Nanobody variants against a Pseudoalteromonas DUF3224 protein

The target was a DUF3224 domain-containing protein from Pseudoalteromonas.

Target sequence: MKLAGIFQVIDWQESDVDLLDNETKITHAIVQQTYKGDLVGTSTVHYLLYYDKEGNAAFNGLEIFKHESNEESTLVIRHEGRFKDGIASSNFSIINCEYNQDMIGKTGSFKSIEGQKSTYLIE

Starting nanobody, numbered sequentially along the chain: QLQLVESGGGLVQAGGSLRLSCTASGSAHHMGWFRQGPGKEREFVASIHRYFGFTYYVDSVKGRFTISRDNAKNTLYLQMNSLKSEDTAVYYCAALKSLRSDDADHWGKGTRVTVSS

A model of the two together, with the target as the first chain:
């Protein structure tokens, strides 16, 4: 069963982890998001990002999503993503789900759209 | 050391426009603008992520102000349109820890904007 919708970034904290040179670096970001569509709730994502000289990025992250209707109903999501040519995207997997073990191992993707939003799909 | 230098303030009639600039001597993940009106506390105006371009605005300026950056010039801009007397303030460029206004690490000296009716 497919789950689809949109999430929106509502905050983005970011700190340097390693400065490799003036134009390349590794950072840690803490990102707050809201979900609409088949998932309705909020999430916090921890990303580790590598920025190249052009300002493009490769990132990995762990996300904790909590349903609006029941905040104990959580998903833990592992991301592998990139930011290139102004577009952020990720392939991700669900590594834990407190309310439905059949969700564990399902995969999905997101791709950014205008308005600081992304479309997501879980298959 | 990160240094922030604002420019572009001045006197303008209500309904008019100004563009503020801020040149930085280094880089930060988030840059933004704060302002302090007469007898008021400093308040957040707008912020932008250096790379992803995500923006955040205080409600009172949405649709009138636009934050942007030129990464090649290490310069932050604030385009202010449809100015009102309540926009009168000293405007400060700031380096932020987040897109939201609760954390600023560095401040410029400010540039004054006066909006006459």
């Amino acid at each position: 069963m497919k789950l689809a919708g949109i999430f929106q970034v509502i905050d983005w904290q970011e700190s340097d982890v390693d400065l490799l040179d003036n134009e390349t670096k590794i950072t840690h970001a803490i990102v707050q998001q809201t979900y609409k569509g088949d998932l309705v709730g909020t999430s916090t994502v921890h990303y580790l990002l590598y920025y190249d000289k052009e300002g493009n990025a490769a990132f990995n992250g762990l996300e904790i999503f909590k349903h609006e209707s029941n905040e104990e109903s959580t998903l833990v999501i592992r991301h592998e993503g990139r930011f290139k040519d102004g577009i952020a995207s990720s392939n991700f997997s669900i590594i834990n789900c407190e309310y439905n073990q059949d969700m564990i191992g399902k995969t999905g993707s997101f791709k950014s759209i205008e308005g600081q939003k992304s479309t997501y799909l879980i298959e | 050391q990160l240094q922030l230098v604002e420019s572009g303030g001045g006197l303008v009639q209500a309904g008019g426009s100004l563009r503020l600039s801020c040149t930085a001597s280094g880089s930060a993940h988030h840059m933004g603008w704060f302002r302090q009106g007469p007898g008021k506390e400093r308040e957040f105006v707008a912020s932008i992520h250096r790379y992803f371009g995500f923006t955040y605005y205080v409600d009172s300026v949405k649709g009138r102000f636009t934050i942007s950056r030129d990464n090649a010039k290490n310069t932050l801009y604030l385009q202010m349109n449809s100015l009102k007397s309540e926009d009168t303030a000293v405007y400060y460029c700031a380096a932020l820890k987040s897109l939201r206004s609760d954390d600023a690490d560095h401040w410029g000296k400010g540039t004054r904007v006066t909006v006459s009716s």

All structures and outcomes here were computed predictions, and no affinity was measured.

The first mutant carried L99F. In the starting design, binder L99 lay against target W12, and their backbones shared a hydrogen bond. The mutation was predicted to worsen binding. No reliable pose emerged, but the rigid phenyl ring may have been hard to fit where the backbones met. The starting design remained the current lead.

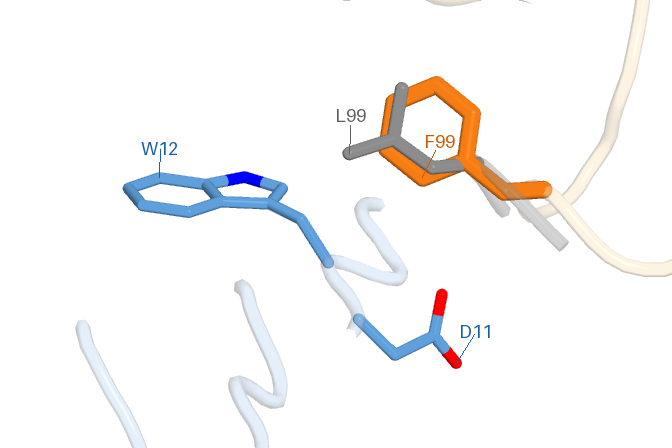
L99F overlaid on the earlier pose, with the old side chain gray, the new one orange and target D11 and W12 blue. Dashes in these pictures mark polar contacts in a single prediction; a bond that most other predictions lack is treated as absent in the text.

F54P replaced a binder ring that rested on target V9, W12 and Q116. Following this mutation, the modelled complex was far less stable, and the mutant was dropped. Its placement was uncertain; proline probably gave up the broad packing surface and may also have strained the loop.

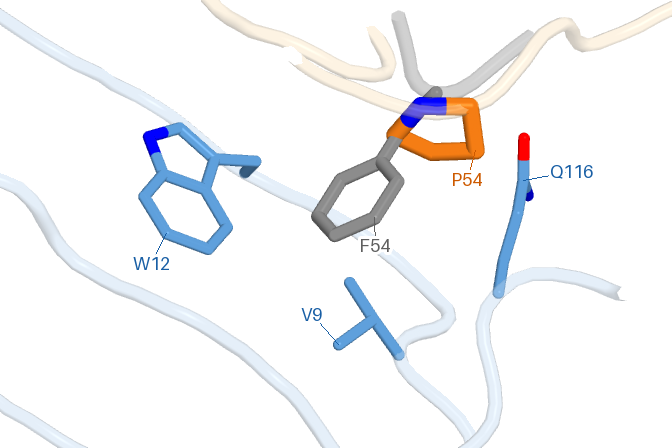
F54P overlaid on the earlier pose, with target V9, W12 and Q116.

F54N put a small amide in place of the same ring over target V9, W12 and Q116. The predicted outcome was a large loss of binding, so the lead stood. New contacts could not be assigned. Since asparagine lacks proline's backbone restrictions, losing the ring seemed sufficient to do the damage.

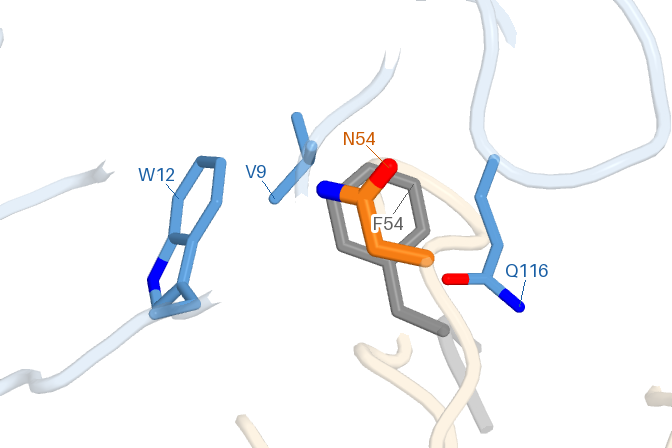
F54N beside target V9, W12 and Q116.

S98A removed the hydroxyl from a binder serine that touched target Q13. What it produced in the model was essentially unaltered binding. Alanine still met Q13, suggesting that the hydroxyl contributed little in this design. The current lead kept its serine.

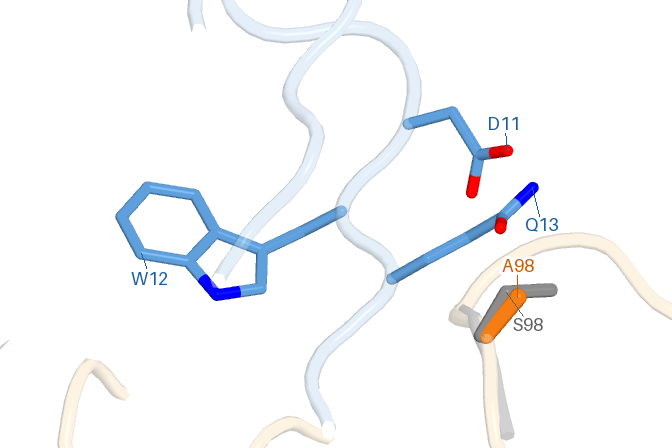
S98A with target D11, W12 and Q13.

H30W enlarged a binder histidine that leaned on target W12 and hydrogen-bonded to its backbone. This was predicted to worsen binding sharply and was not kept. The model found no dependable arrangement, perhaps because the larger indole could not fit so close to the target strand.

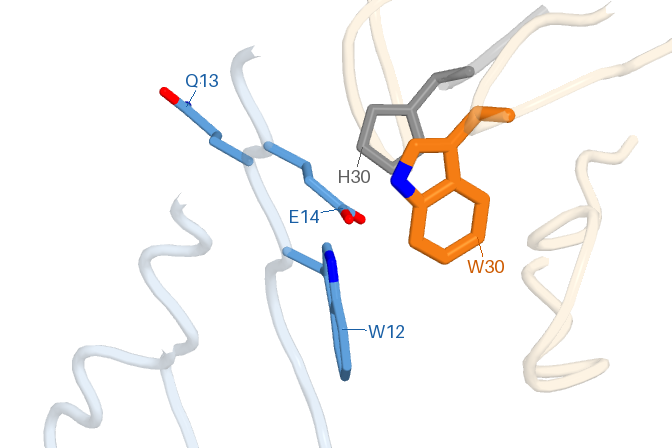
H30W near target W12, Q13 and E14.

F54D introduced a negative charge where the binder's phenylalanine covered target V9, W12 and Q116. After the change, the computed complex was much less stable, and F54 stayed. The pose was unresolved, but a carboxylate would probably be costly to bury against valine and tryptophan.

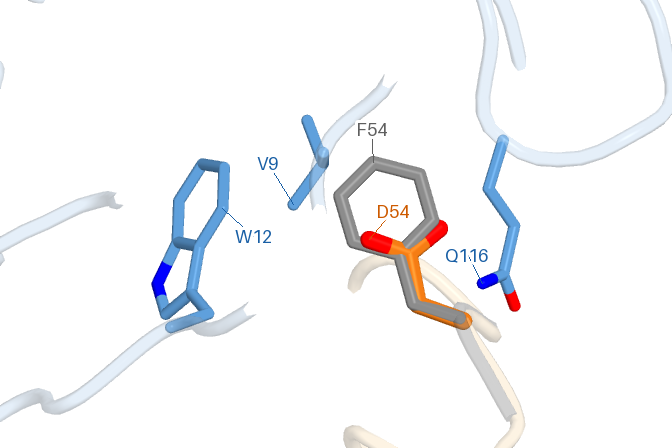
F54D superimposed on the earlier pose, with target V9, W12 and Q116.

F52I altered the binder residue that nestled among target W12, L49, Y51 and F83. The outcome was a predicted loss of binding, leaving the lead as it was. No trustworthy contacts were available. Isoleucine preserved hydrophobicity, so this largely aromatic patch probably preferred the reach and flat face of a ring.

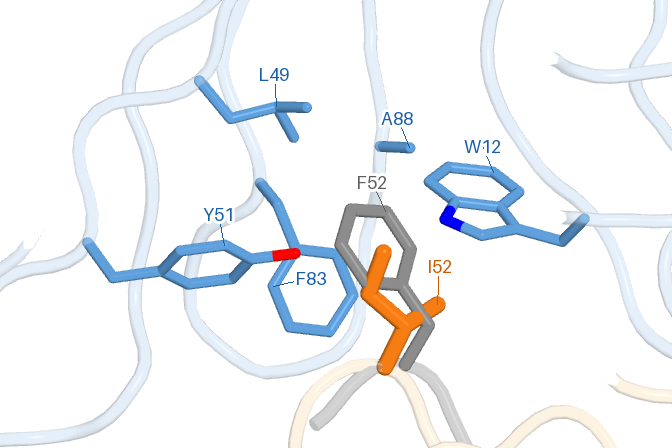
F52I among target W12, L49, Y51, F83 and A88.

G53L added a side chain to a binder glycine that only grazed target Q116. What it produced was far weaker predicted binding, and glycine was retained. The mutant had no settled pose, and so slight an original contact did not explain the loss. Glycine may have allowed a turn that positioned binder F52 and F54.

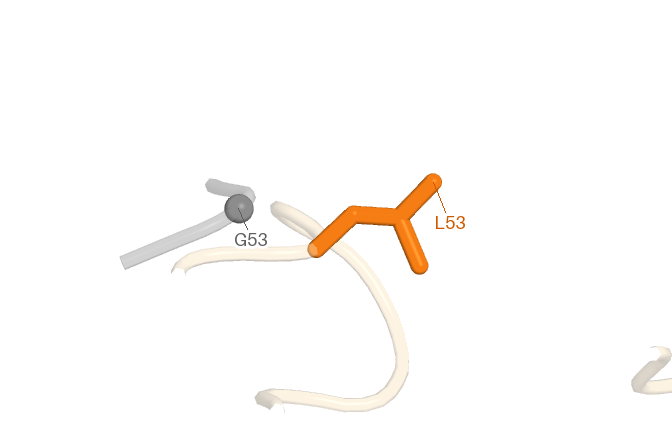
G53L, with no target residue near enough to be drawn.

Y51M exchanged the binder tyrosine lying against target Y51 and G55 for a flexible chain. It worsened binding in the prediction and was set aside. Although the new geometry was uncertain, methionine was probably a poorer partner than another ring for the target's tyrosine.

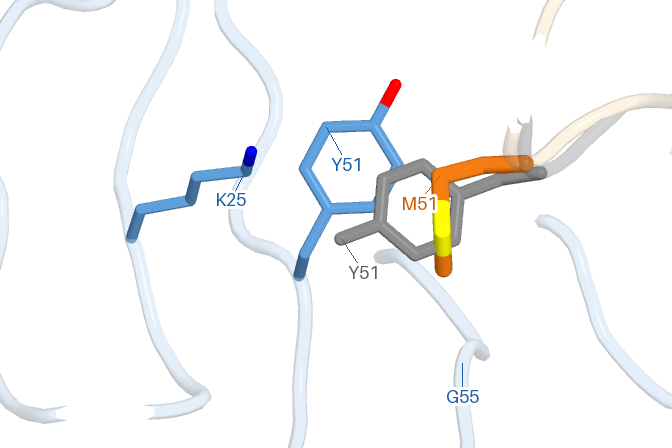
Binder Y51M with target K25, Y51 and G55.

F52V placed a short, branched residue where the binder's ring met target W12, L49, Y51 and F83. Following it, the modelled complex was far less stable, and the lead was unchanged. The binder could not be placed reliably. Valine fared worse than isoleucine, consistent with its filling even less of the patch.

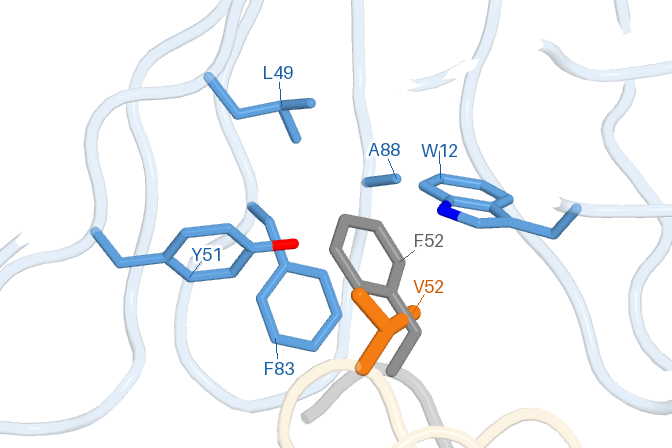
F52V among target W12, L49, Y51, F83 and A88.

S98F put a bulky ring on the binder in place of the serine next to target Q13. The computed outcome was a large loss of binding, so serine stayed. No clear pose resulted. Given that alanine was tolerated, crowding against the target strand was a likely cause.

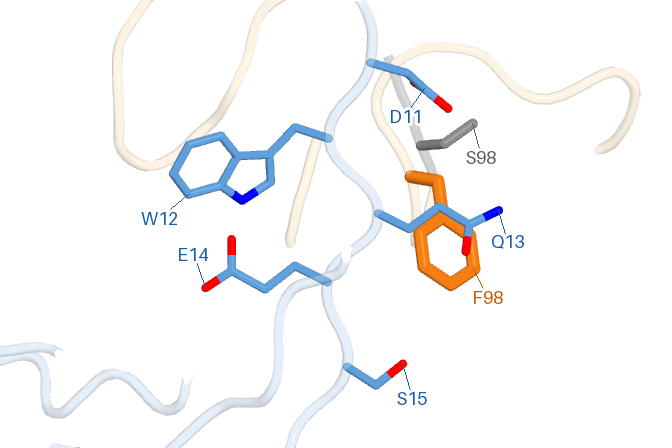
S98F overlaid on the earlier pose, with target D11, W12, Q13, E14 and S15.

S98T added just a methyl group to that serine beside target Q13. What this produced was much weaker modelled binding, and it was not adopted. Its contacts remained undefined. The position may have had no room even for a branch, or threonine may have shifted the loop's backbone.

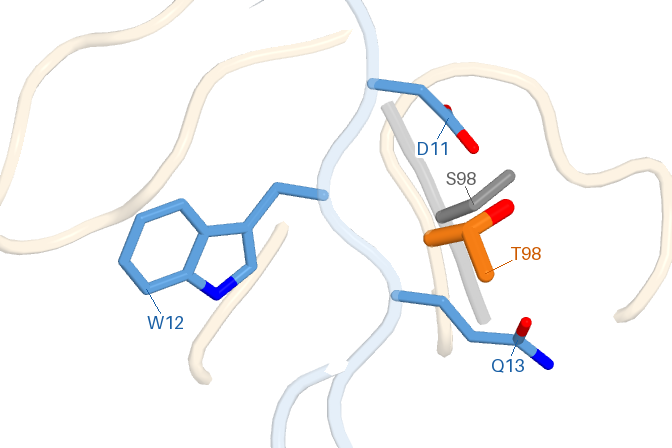
S98T with target D11, W12 and Q13.

F54T substituted a small, branched, polar residue for the binder ring on target V9, W12 and Q116. It was predicted to worsen binding greatly, and the lead held. There was no convincing pose, but threonine presumably could not cover the surface that phenylalanine had.

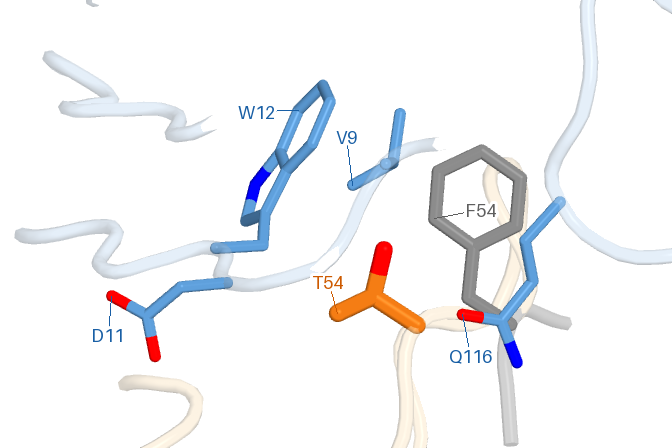
F54T beside target V9, D11, W12 and Q116.

H30M replaced the binder histidine that touched target W12 and hydrogen-bonded to its backbone. Following this mutation, the predicted complex was more stable. Methionine gave up the hydrogen bond but lay along target W12, Q13 and E14, suggesting that a nonpolar side chain without a rigid ring fitted better here. This mutant became the current lead.

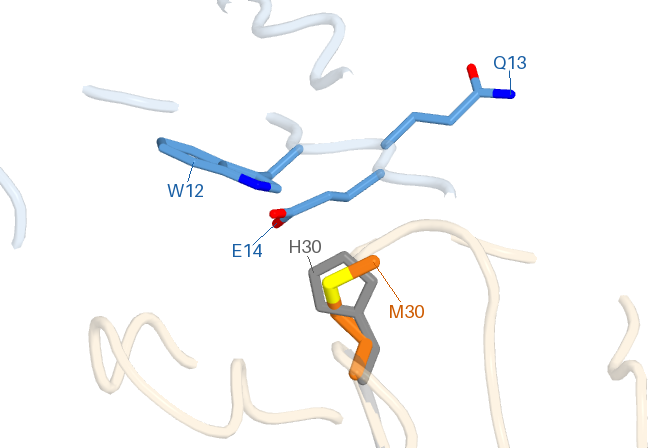
H30M near target W12, Q13 and E14.

F52Y, made on the M30 lead, added a hydroxyl to the binder ring seated among target W12, L49, Y51 and F83. The outcome was a large predicted loss of binding, and F52 was kept. No pose could be trusted. An aromatic ring was apparently not enough, as the hydroxyl may have lacked room or a hydrogen-bond partner.

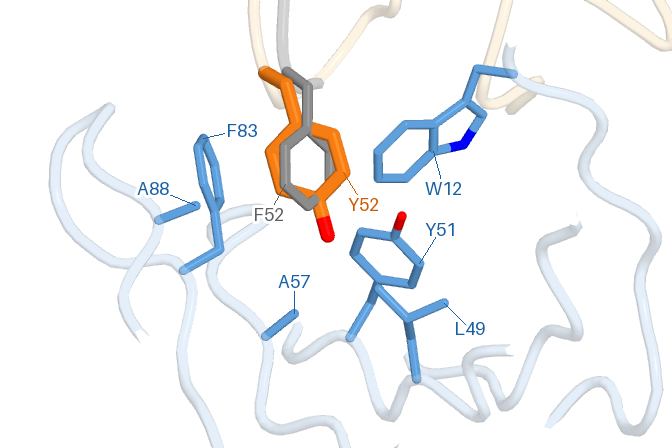
F52Y among target W12, L49, Y51, A57, F83 and A88.

F52A cut the same binder side chain back to a methyl, removing the ring that contacted target W12, L49, Y51 and F83. What it produced was far weaker computed binding, so it was discarded. The arrangement was uncertain, but alanine most likely left the hydrophobic patch unfilled.

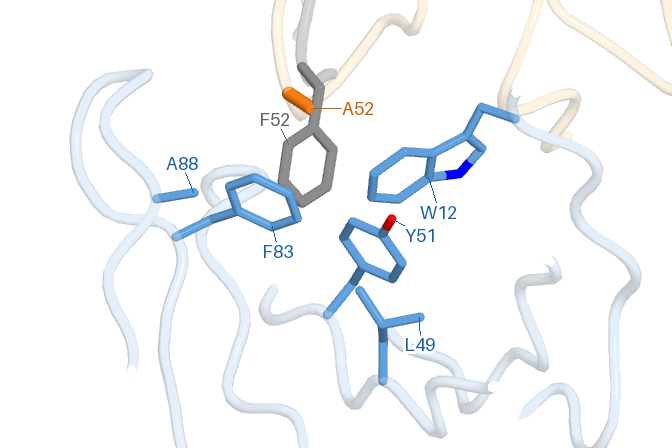
F52A among target W12, L49, Y51, F83 and A88.

M30V shortened the binder methionine that ran along target W12, Q13 and E14. It was predicted to improve binding, and the mutant became the current lead. Valine itself only brushed W12, while binder H29 gained contact with target Y51 and binder L99 with target D11 and W12. The benefit was probably indirect, with a compact residue letting the surrounding loops settle against the target.

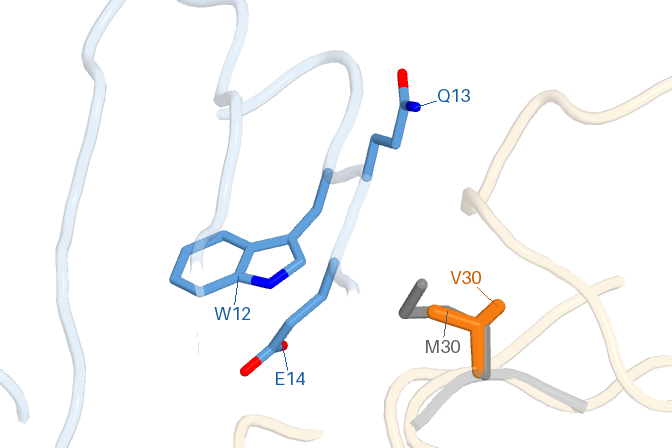
M30V near target W12, Q13 and E14.

H49T, made on the V30 lead, replaced a binder histidine that rested on target W12 and hydrogen-bonded to both W12 and E14. Following it, the modelled complex was more stable, and the mutation was carried forward. Threonine still touched W12 but made neither bond. Binder S98 gained a hydrogen bond to target D11, and binder H29 met target S15 while leaving K25 and Y51. The backbone bond between binder K97 and target E14 was also lost. These exchanges did not clearly explain the gain, though the smaller residue may have let the binder sit more comfortably along the strand.

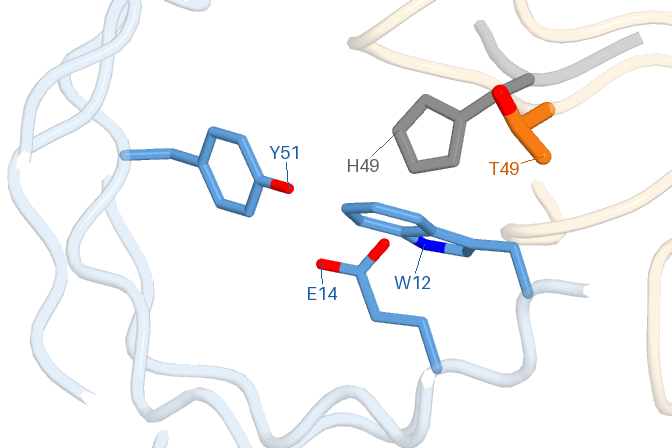
H49T with target W12, E14 and Y51.

F54Y added a hydroxyl to the binder ring lying over target V9, W12 and Q116. The predicted outcome was no real change in binding, and the current lead kept phenylalanine. Tyrosine touched the same residues, which suggested that the ring was what mattered and that this site, unlike binder position 52, had room for a polar tip.

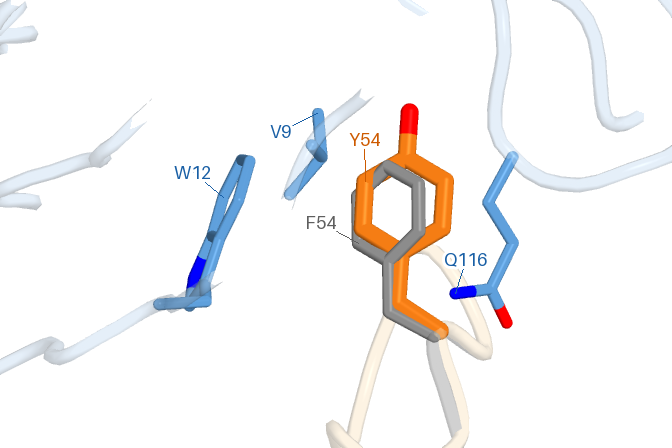
F54Y beside target V9, W12 and Q116.

The best design overall differed from the start by H30V and H49T. It was predicted to bind far better, with a confidently modelled interface.

Its sequence was: QLQLVESGGGLVQAGGSLRLSCTASGSAHVMGWFRQGPGKEREFVASITRYFGFTYYVDSVKGRFTISRDNAKNTLYLQMNSLKSEDTAVYYCAALKSLRSDDADHWGKGTRVTVSS

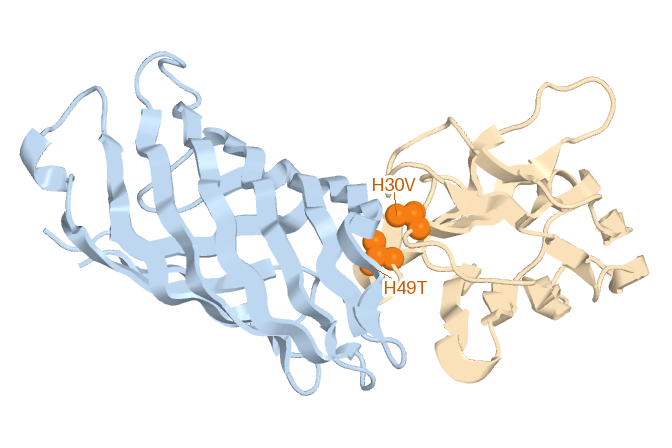
The whole final complex, with the target pale blue, the binder pale orange and the H30V and H49T side chains as orange spheres.

The predictions favored a binder that surrounded target W12 and the nearby hydrophobic surface with aromatic rings. Binder position 52, facing target W12, L49, Y51, F83 and A88, did best with phenylalanine, ahead of tyrosine and every aliphatic residue tried. Position 54, over target V9, W12 and Q116, accepted phenylalanine or tyrosine. Binder position 51 preferred tyrosine to methionine and position 53 glycine to leucine, though each rested on a single comparison.

Along the target strand, the predictions favored modest side chains on the binder: valine at 30, threonine at 49, leucine over phenylalanine at 99, and serine or alanine at 98, although alanine was tried only before S98 gained its bond to target D11. In the best model, binder L99 and R100 hydrogen-bonded along target I10 to W12, binder H29 to target D16, and binder T55 to target Q116. Binder R50 sat near the like charge of target K25, a possible liability that went untested. Overall, the predictions argued against removing the rings at binder positions 51, 52 and 54, adding a hydroxyl at 52, or adding bulk at 30, 53, 98 or 99, and they favored compact residues at 30 and 49 even at the cost of the histidines' hydrogen bonds.